User: The target is 4-oxalocrotonate tautomerase: MPLVAIDVSNKISKKMEVSLMKSVYVIIKEVFSLSDQDISIRLTVHETHRFSINIQEDVQNSLDTIISIDCFPGRSIETKKLLFNKIFTSLELLGIPRNTIKIVLREISKDDWGL

The starting nanobody is: EVQLLESGGGEVQPGGSLRLSCAASGFTFSDYAMSWYRQAPGKQREWVSVITTGGRTAYAESVKGRFTISRDNAKNTLYLQMSSLRAEDTAVYYCAKLDDPGGIYFFTGADYWGQGTLVTVKP

Backbone model:
Amino acid sequence: MPLVAIDVSNKISKKMEVSLMKSVYVIIKEVFSLSDQDISIRLTVHETHRFSINIQEDVQNSLDTIISIDCFPGRSIETKKLLFNKIFTSLELLGIPRNTIKIVLREISKDDWGL
Amino acid sequence: EVQLLESGGGEVQPGGSLRLSCAASGFTFSDYAMSWYRQAPGKQREWVSVITTGGRTAYAESVKGRFTISRDNAKNTLYLQMSSLRAEDTAVYYCAKLDDPGGIYFFTGADYWGQGTLVTVKP
């Protein structure tokens, strides 16, 4: 039952936002072998002065993107690496440079989910 | 009816090069992302490369720097230039049309596949 939070710069267009959400949904569903009802995604758009992957670079045209995935524990490191690689590849196809992307997976015990 | 016809496969020595072609018909070629997949004997089909309608490309890690995908929208043809070929590149290579015009779902498989062309890299 993954919960996904996507944080993006306001330099990412609304069309790109929709494509990004769909891509992340499909990748998680395929790699984790989930049904259509198992994934929830929210996307938040930030003004560039309030959002930075690397604050020291202060790149106003950066397409900074952070993807946080809350999921059940138990998947192999190989599965996690496959997930990350597919997400990076998909976002690069959308035009988001790899060095502006951060992805984190947070494994949360089943007892800590309010289901 | 969507038709994809791969060609250009053959036998090659290690370090050699081949250029694969895929002739496409039955759809507006320029409106869809196109991809190459391959399947080695006894293994699952794996993604190799994708090219979007806007010309962006991506590659599997195993082929980065050695393979180049391209398309010619005027000829409805997809290409894969393969160089520095290795024994592990031996596979049947498939041309694929992706359902999503933006090409962002390259990893879920494709709606339509060709019959494939065999590439054999001799040991």

Model: All structures and changes in binding described here are computed predictions, not measurements.

User: Numbering sequentially along each chain, the first round swaps the binder's phenylalanine 107 to isoleucine, in CDR3. The ring rests on target Val26 and Ile27. What happens?

Model: Predicted binding is weaker, so the starting design remains the parent. No reliable pose emerges; perhaps the smaller, branched side chain fits this helix poorly.

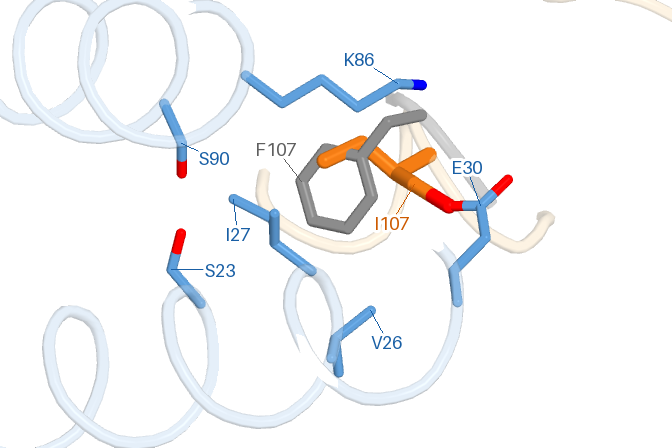
Phenylalanine 107 to isoleucine, with the old side chain gray, the new one orange and target residues, including Val26 and Ile27, blue. Here and below, any dashes link polar atoms that lie close in one sampled model; the discussion ignores those that don't recur across predictions.

User: What about glycine 102 to tyrosine with phenylalanine 106 to tryptophan, both in CDR3? Gly102 has no steady contact, while Phe106 touches target Thr89 and Leu93.

Model: The pair ranks far higher and becomes the parent. Tyr102 reaches target Leu94. Trp106 keeps the old contacts, adds target Lys86 and hydrogen-bonds to Ser90, while binder Ile104 gives up its backbone bond to that serine. Both new rings probably bury more surface, but their contributions cannot be separated here.

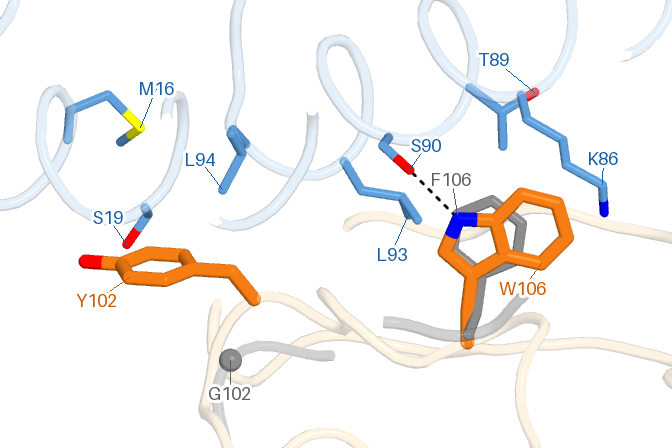
Glycine 102 to tyrosine and phenylalanine 106 to tryptophan, near target Lys86, Ser90 and Leu94.

User: Next is arginine 56 to threonine, in CDR2, with tyrosine 102 to phenylalanine. Arg56 lies against target Leu93 and Gly95, and Tyr102 against Leu94.

Model: Predicted binding is much weaker, and the binder's placement is uncertain. Losing either the arginine's reach or the tyrosine's hydroxyl could be responsible.

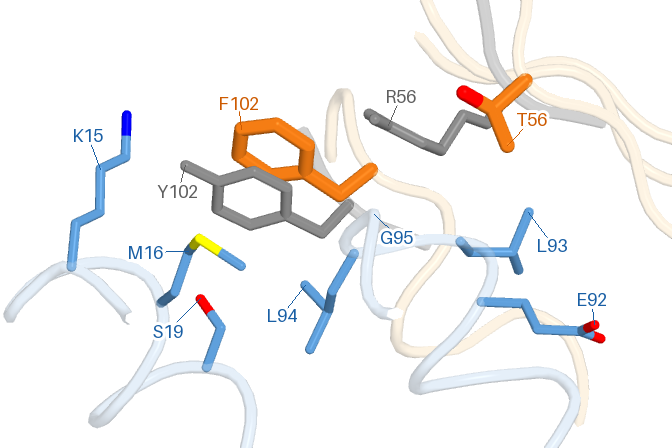
Arginine 56 to threonine and tyrosine 102 to phenylalanine, near target Leu93, Leu94 and Gly95.

User: And phenylalanine 107 to leucine? In this parent, the ring touches target Val26, Ile27, Glu30 and Lys86.

Model: It ranks far lower, without a dependable pose. In this version of the loop, leucine may be unable to cover the ring's patch.

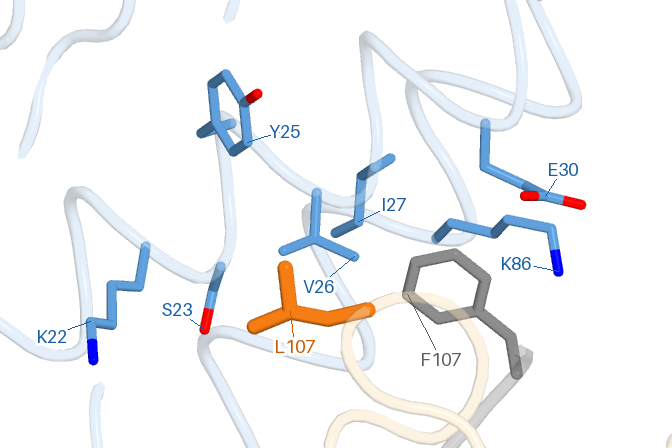
Phenylalanine 107 to leucine, laid onto the parent's pose beside target Val26, Ile27, Glu30 and Lys86.

User: What does tyrosine 102 to phenylalanine do alone, given its contact with target Leu94?

Model: This swap is expected to reduce affinity sharply. Phe102 meets target Lys15 instead, and binder Trp106 loses its hydrogen bond to target Ser90. The hydroxyl may help position the loop, though it has no identified bonding partner.

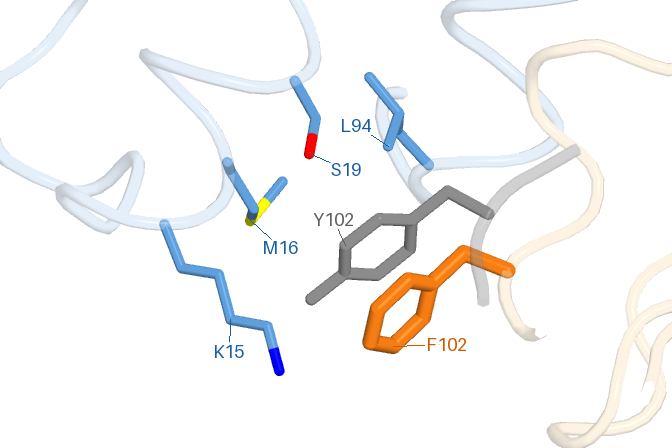
Tyrosine 102 to phenylalanine, near target Lys15 and Leu94.

User: In CDR3, Thr108 touches target Glu30. How does threonine 108 to leucine fare?

Model: It ranks worse. Leu108 keeps Glu30 and adds target Val26, and binder Ile104 regains its backbone bond to target Ser90 while leaving Lys22. These contacts, mostly gains, do not explain the decline.

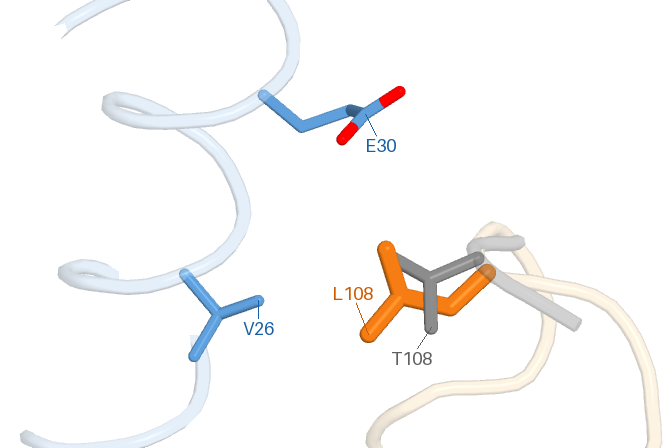
Threonine 108 to leucine, beside target Val26 and Glu30.

User: How about tyrosine 105 to asparagine? That CDR3 ring leans on target Val26.

Model: Predicted binding is essentially unchanged, and the parent stays. Asn105 only grazes Val26, while binder Arg56 picks up target Leu94. The ring at 105 appears to contribute little.

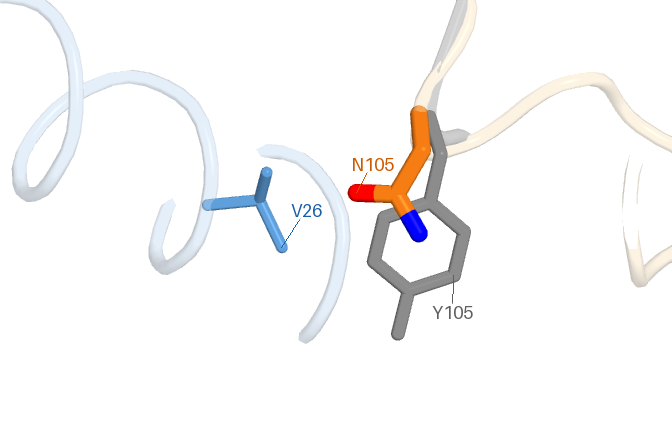
Tyrosine 105 to asparagine, beside target Val26.

User: This round pairs valine 50 to serine, in CDR2, with phenylalanine 107 to asparagine. Val50 touches target Leu93, and Phe107 covers the patch around target Ile27.

Model: The design ranks far worse, with no convincing bound arrangement. Both swaps make a hydrophobic contact residue polar, which plausibly suits the target's leucine and isoleucine poorly, but neither is isolated.

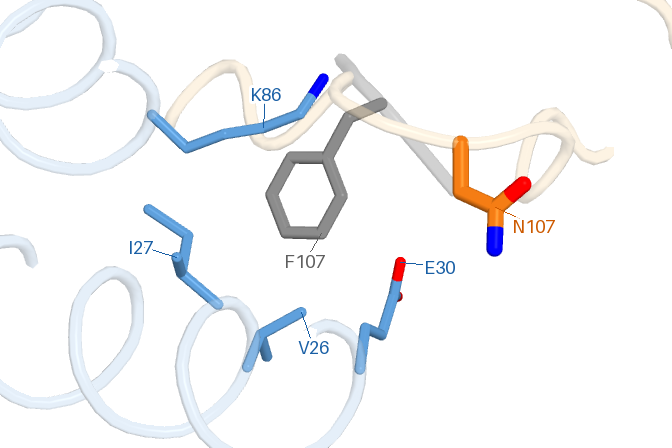
Phenylalanine 107 to asparagine, near target Val26, Ile27, Glu30 and Lys86.

User: What of tyrosine 102 to proline with tryptophan 106 to phenylalanine? Tyr102 meets target Leu94; Trp106 meets Lys86, Thr89 and Leu93 and bonds to Ser90.

Model: Together they are expected to reduce affinity greatly. The new contacts are unresolved, but phenylalanine cannot donate that hydrogen bond, and proline may bend the loop unfavorably.

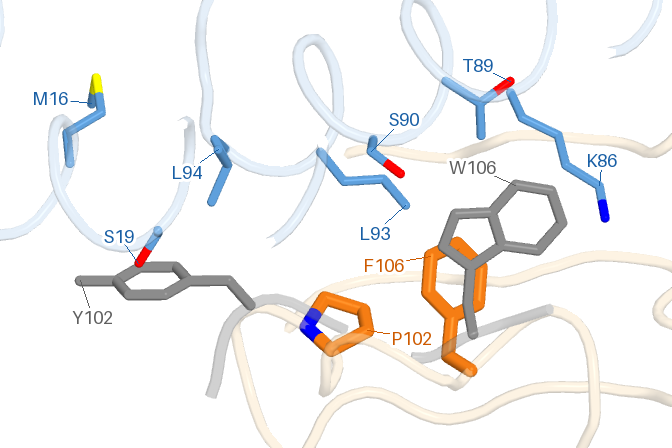
Tyrosine 102 to proline and tryptophan 106 to phenylalanine, near target Ser90, Leu93 and Leu94.

User: Now take tyrosine 102 to phenylalanine with isoleucine 104 to histidine. These CDR3 residues touch the target at Leu94 and at Ser19 and Lys22, respectively.

Model: Predicted binding is far weaker. The old contacts persist, with Phe102 adding target Lys15 and His104 adding Ser23, so contacts offer little explanation. Phe102 is already costly alone, leaving histidine's effect unclear.

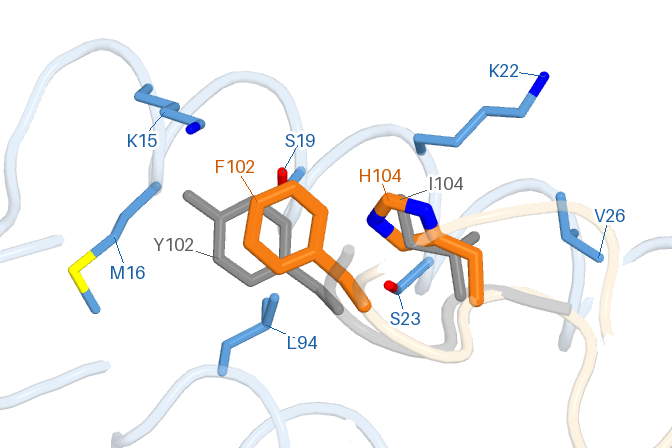
Tyrosine 102 to phenylalanine and isoleucine 104 to histidine, near target Lys15, Ser19, Lys22 and Leu94.

User: And tryptophan 106 to proline, where the indole bonds to target Ser90 amid Lys86, Thr89 and Leu93?

Model: That ranks far lower, and no pose can be trusted. Proline lacks both the broad ring and its hydrogen-bond donor, probably removing an anchor.

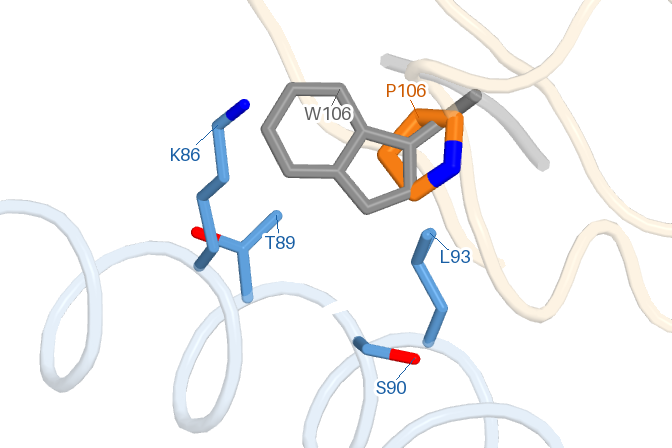
Tryptophan 106 to proline, beside target Lys86, Thr89, Ser90 and Leu93.

User: What about alanine 110 to glycine, at a CDR3 position with no steady target contact?

Model: Predicted binding is stronger, making this the new parent. Gly110 has no steady contact either, so the interface gives no direct reason. Its backbone freedom might let the loop settle more comfortably.

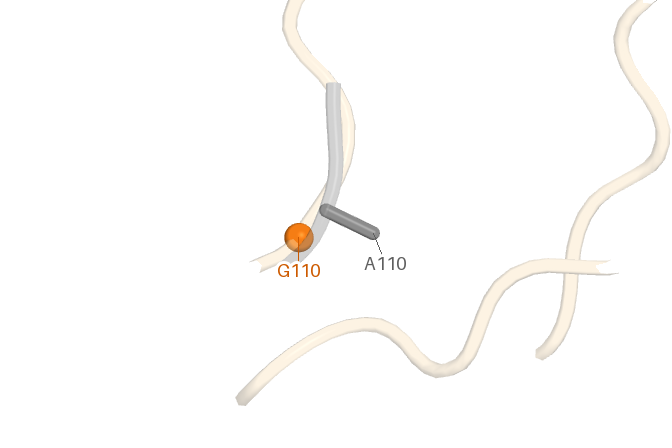
Alanine 110 to glycine, with no target residue close enough to draw.

User: In CDR2, consider threonine 52 to methionine with arginine 56 to valine. Both old residues touch target Leu93, and Arg56 also reaches Gly95.

Model: A large reduction in affinity is expected, and the binder finds no clear placement. Methionine may crowd Leu93, or valine may be too short to cover it.

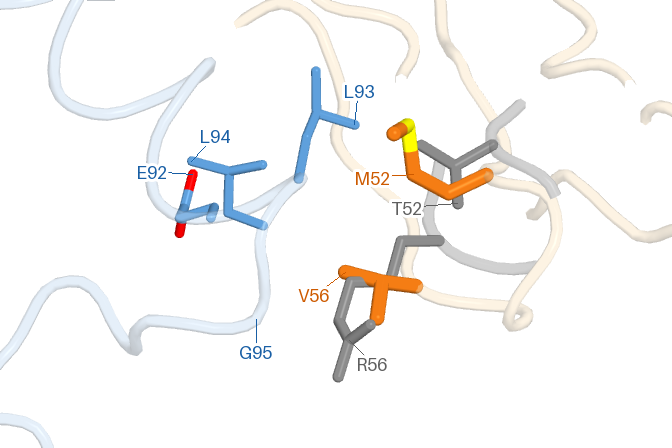
Threonine 52 to methionine and arginine 56 to valine, near target Leu93 and Gly95.

User: With Gly110 in the parent, what does phenylalanine 107 to leucine do? The ring still touches target Val26, Ile27, Glu30 and Lys86.

Model: It ranks far worse. Leu107 retains Ile27 and Lys86 but loses Val26 and Glu30, suggesting that it underfills the site in this loop.

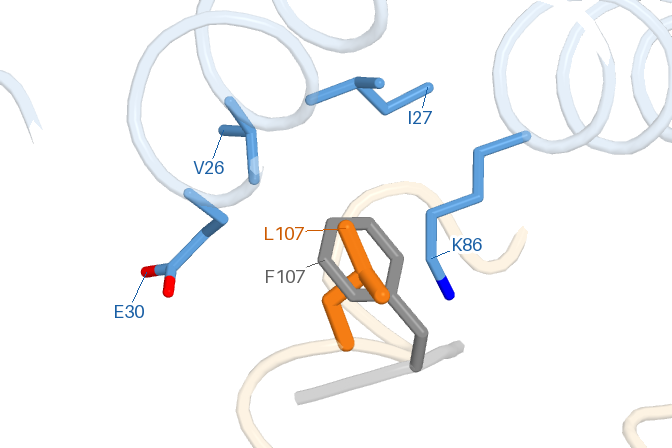
Phenylalanine 107 to leucine, beside target Val26, Ile27, Glu30 and Lys86.

User: Suppose aspartate 99 to proline accompanies phenylalanine 107 to leucine. Asp99, in CDR3, has no steady target contact, and Phe107 covers the same patch.

Model: This combination is expected to enhance affinity, and both swaps enter the parent. Leu107 touches target Ile27, Glu30 and Lys86. Binder Trp106 gains target Ile27, while binder Tyr102 loses a contact with target Ser19. Pro99 makes no steady contact, yet it is the only difference from the previous round's variant. Adding proline, or removing the charge, may shape the loop so that leucine fits.

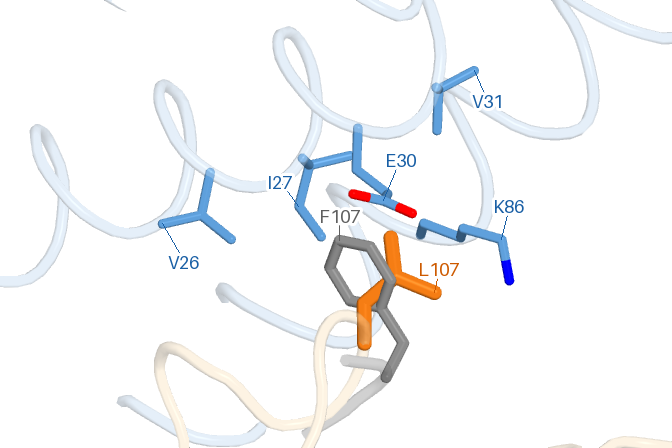
Phenylalanine 107 to leucine, near target Ile27, Glu30, Val31 and Lys86.

User: How about arginine 56 to tyrosine with tyrosine 105 to asparagine? Arg56 now spans target Leu93, Leu94 and Gly95, and Tyr105 touches Val26.

Model: The pair ranks lower, so the parent stays. Tyr56 loses Leu94 and Asn105 only brushes Val26, although binder Tyr102 regains target Ser19. Since Asn105 is neutral in an earlier parent, Tyr56 is the likelier cause, but it is not isolated.

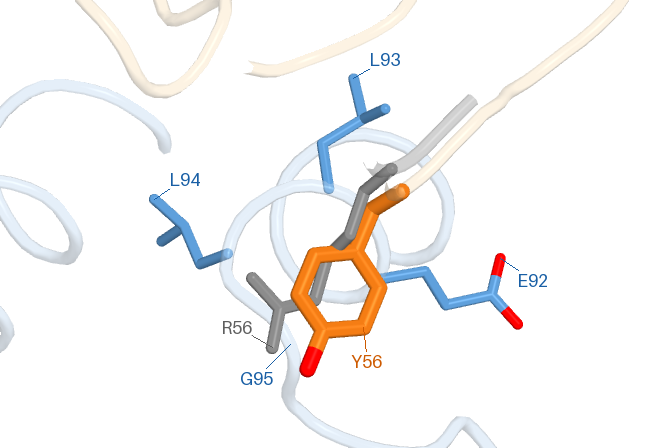
Arginine 56 to tyrosine, beside target Leu93, Leu94 and Gly95.

User: Which design ranks best overall?

Model: The one carrying Pro99, Tyr102, Trp106, Leu107 and Gly110. It ranks far higher than the start, and its interface is confidently predicted.

Its sequence is: EVQLLESGGGEVQPGGSLRLSCAASGFTFSDYAMSWYRQAPGKQREWVSVITTGGRTAYAESVKGRFTISRDNAKNTLYLQMSSLRAEDTAVYYCAKLPDPYGIYWLTGGDYWGQGTLVTVKP

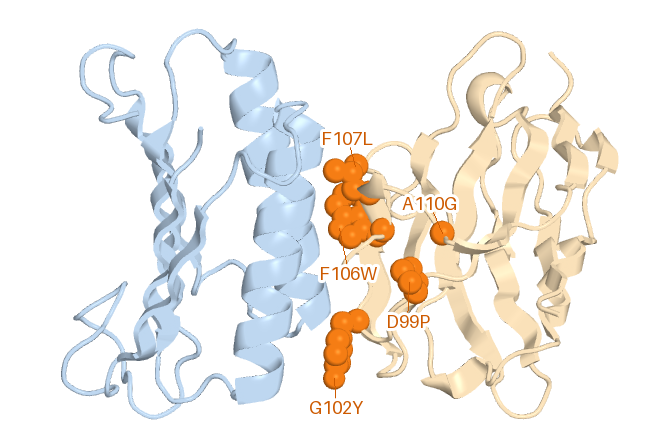
The final complex, with the target pale blue, the binder pale orange and side chains that differ from the start as orange spheres.

User: What does this target want from a binder?

Model: The predictions favor hydrophobic cover over its helices, with well-placed polar groups. In CDR3, that means tryptophan at 106, spanning target Ile27, Lys86, Thr89 and Leu93 while bonding to Ser90, and tyrosine at 102 against target Leu94. Position 107 suits a bulky hydrophobe over target Ile27: phenylalanine, or leucine when Pro99 accompanies it in the Gly110 loop. Those two binder positions seem to matter through loop shape.

In CDR2, the predictions favor keeping Val50, Thr52, Arg56 and Ala58 around target Leu93, although the first three change only in paired swaps and Ala58 is untested. The ring of binder Tyr105 looks more dispensable.

They disfavor removing the hydroxyl at binder position 102, proline at 106, leucine at 108, and shrinking 107 without support from the rest of the loop. Extra contacts alone do not ensure stronger predicted binding.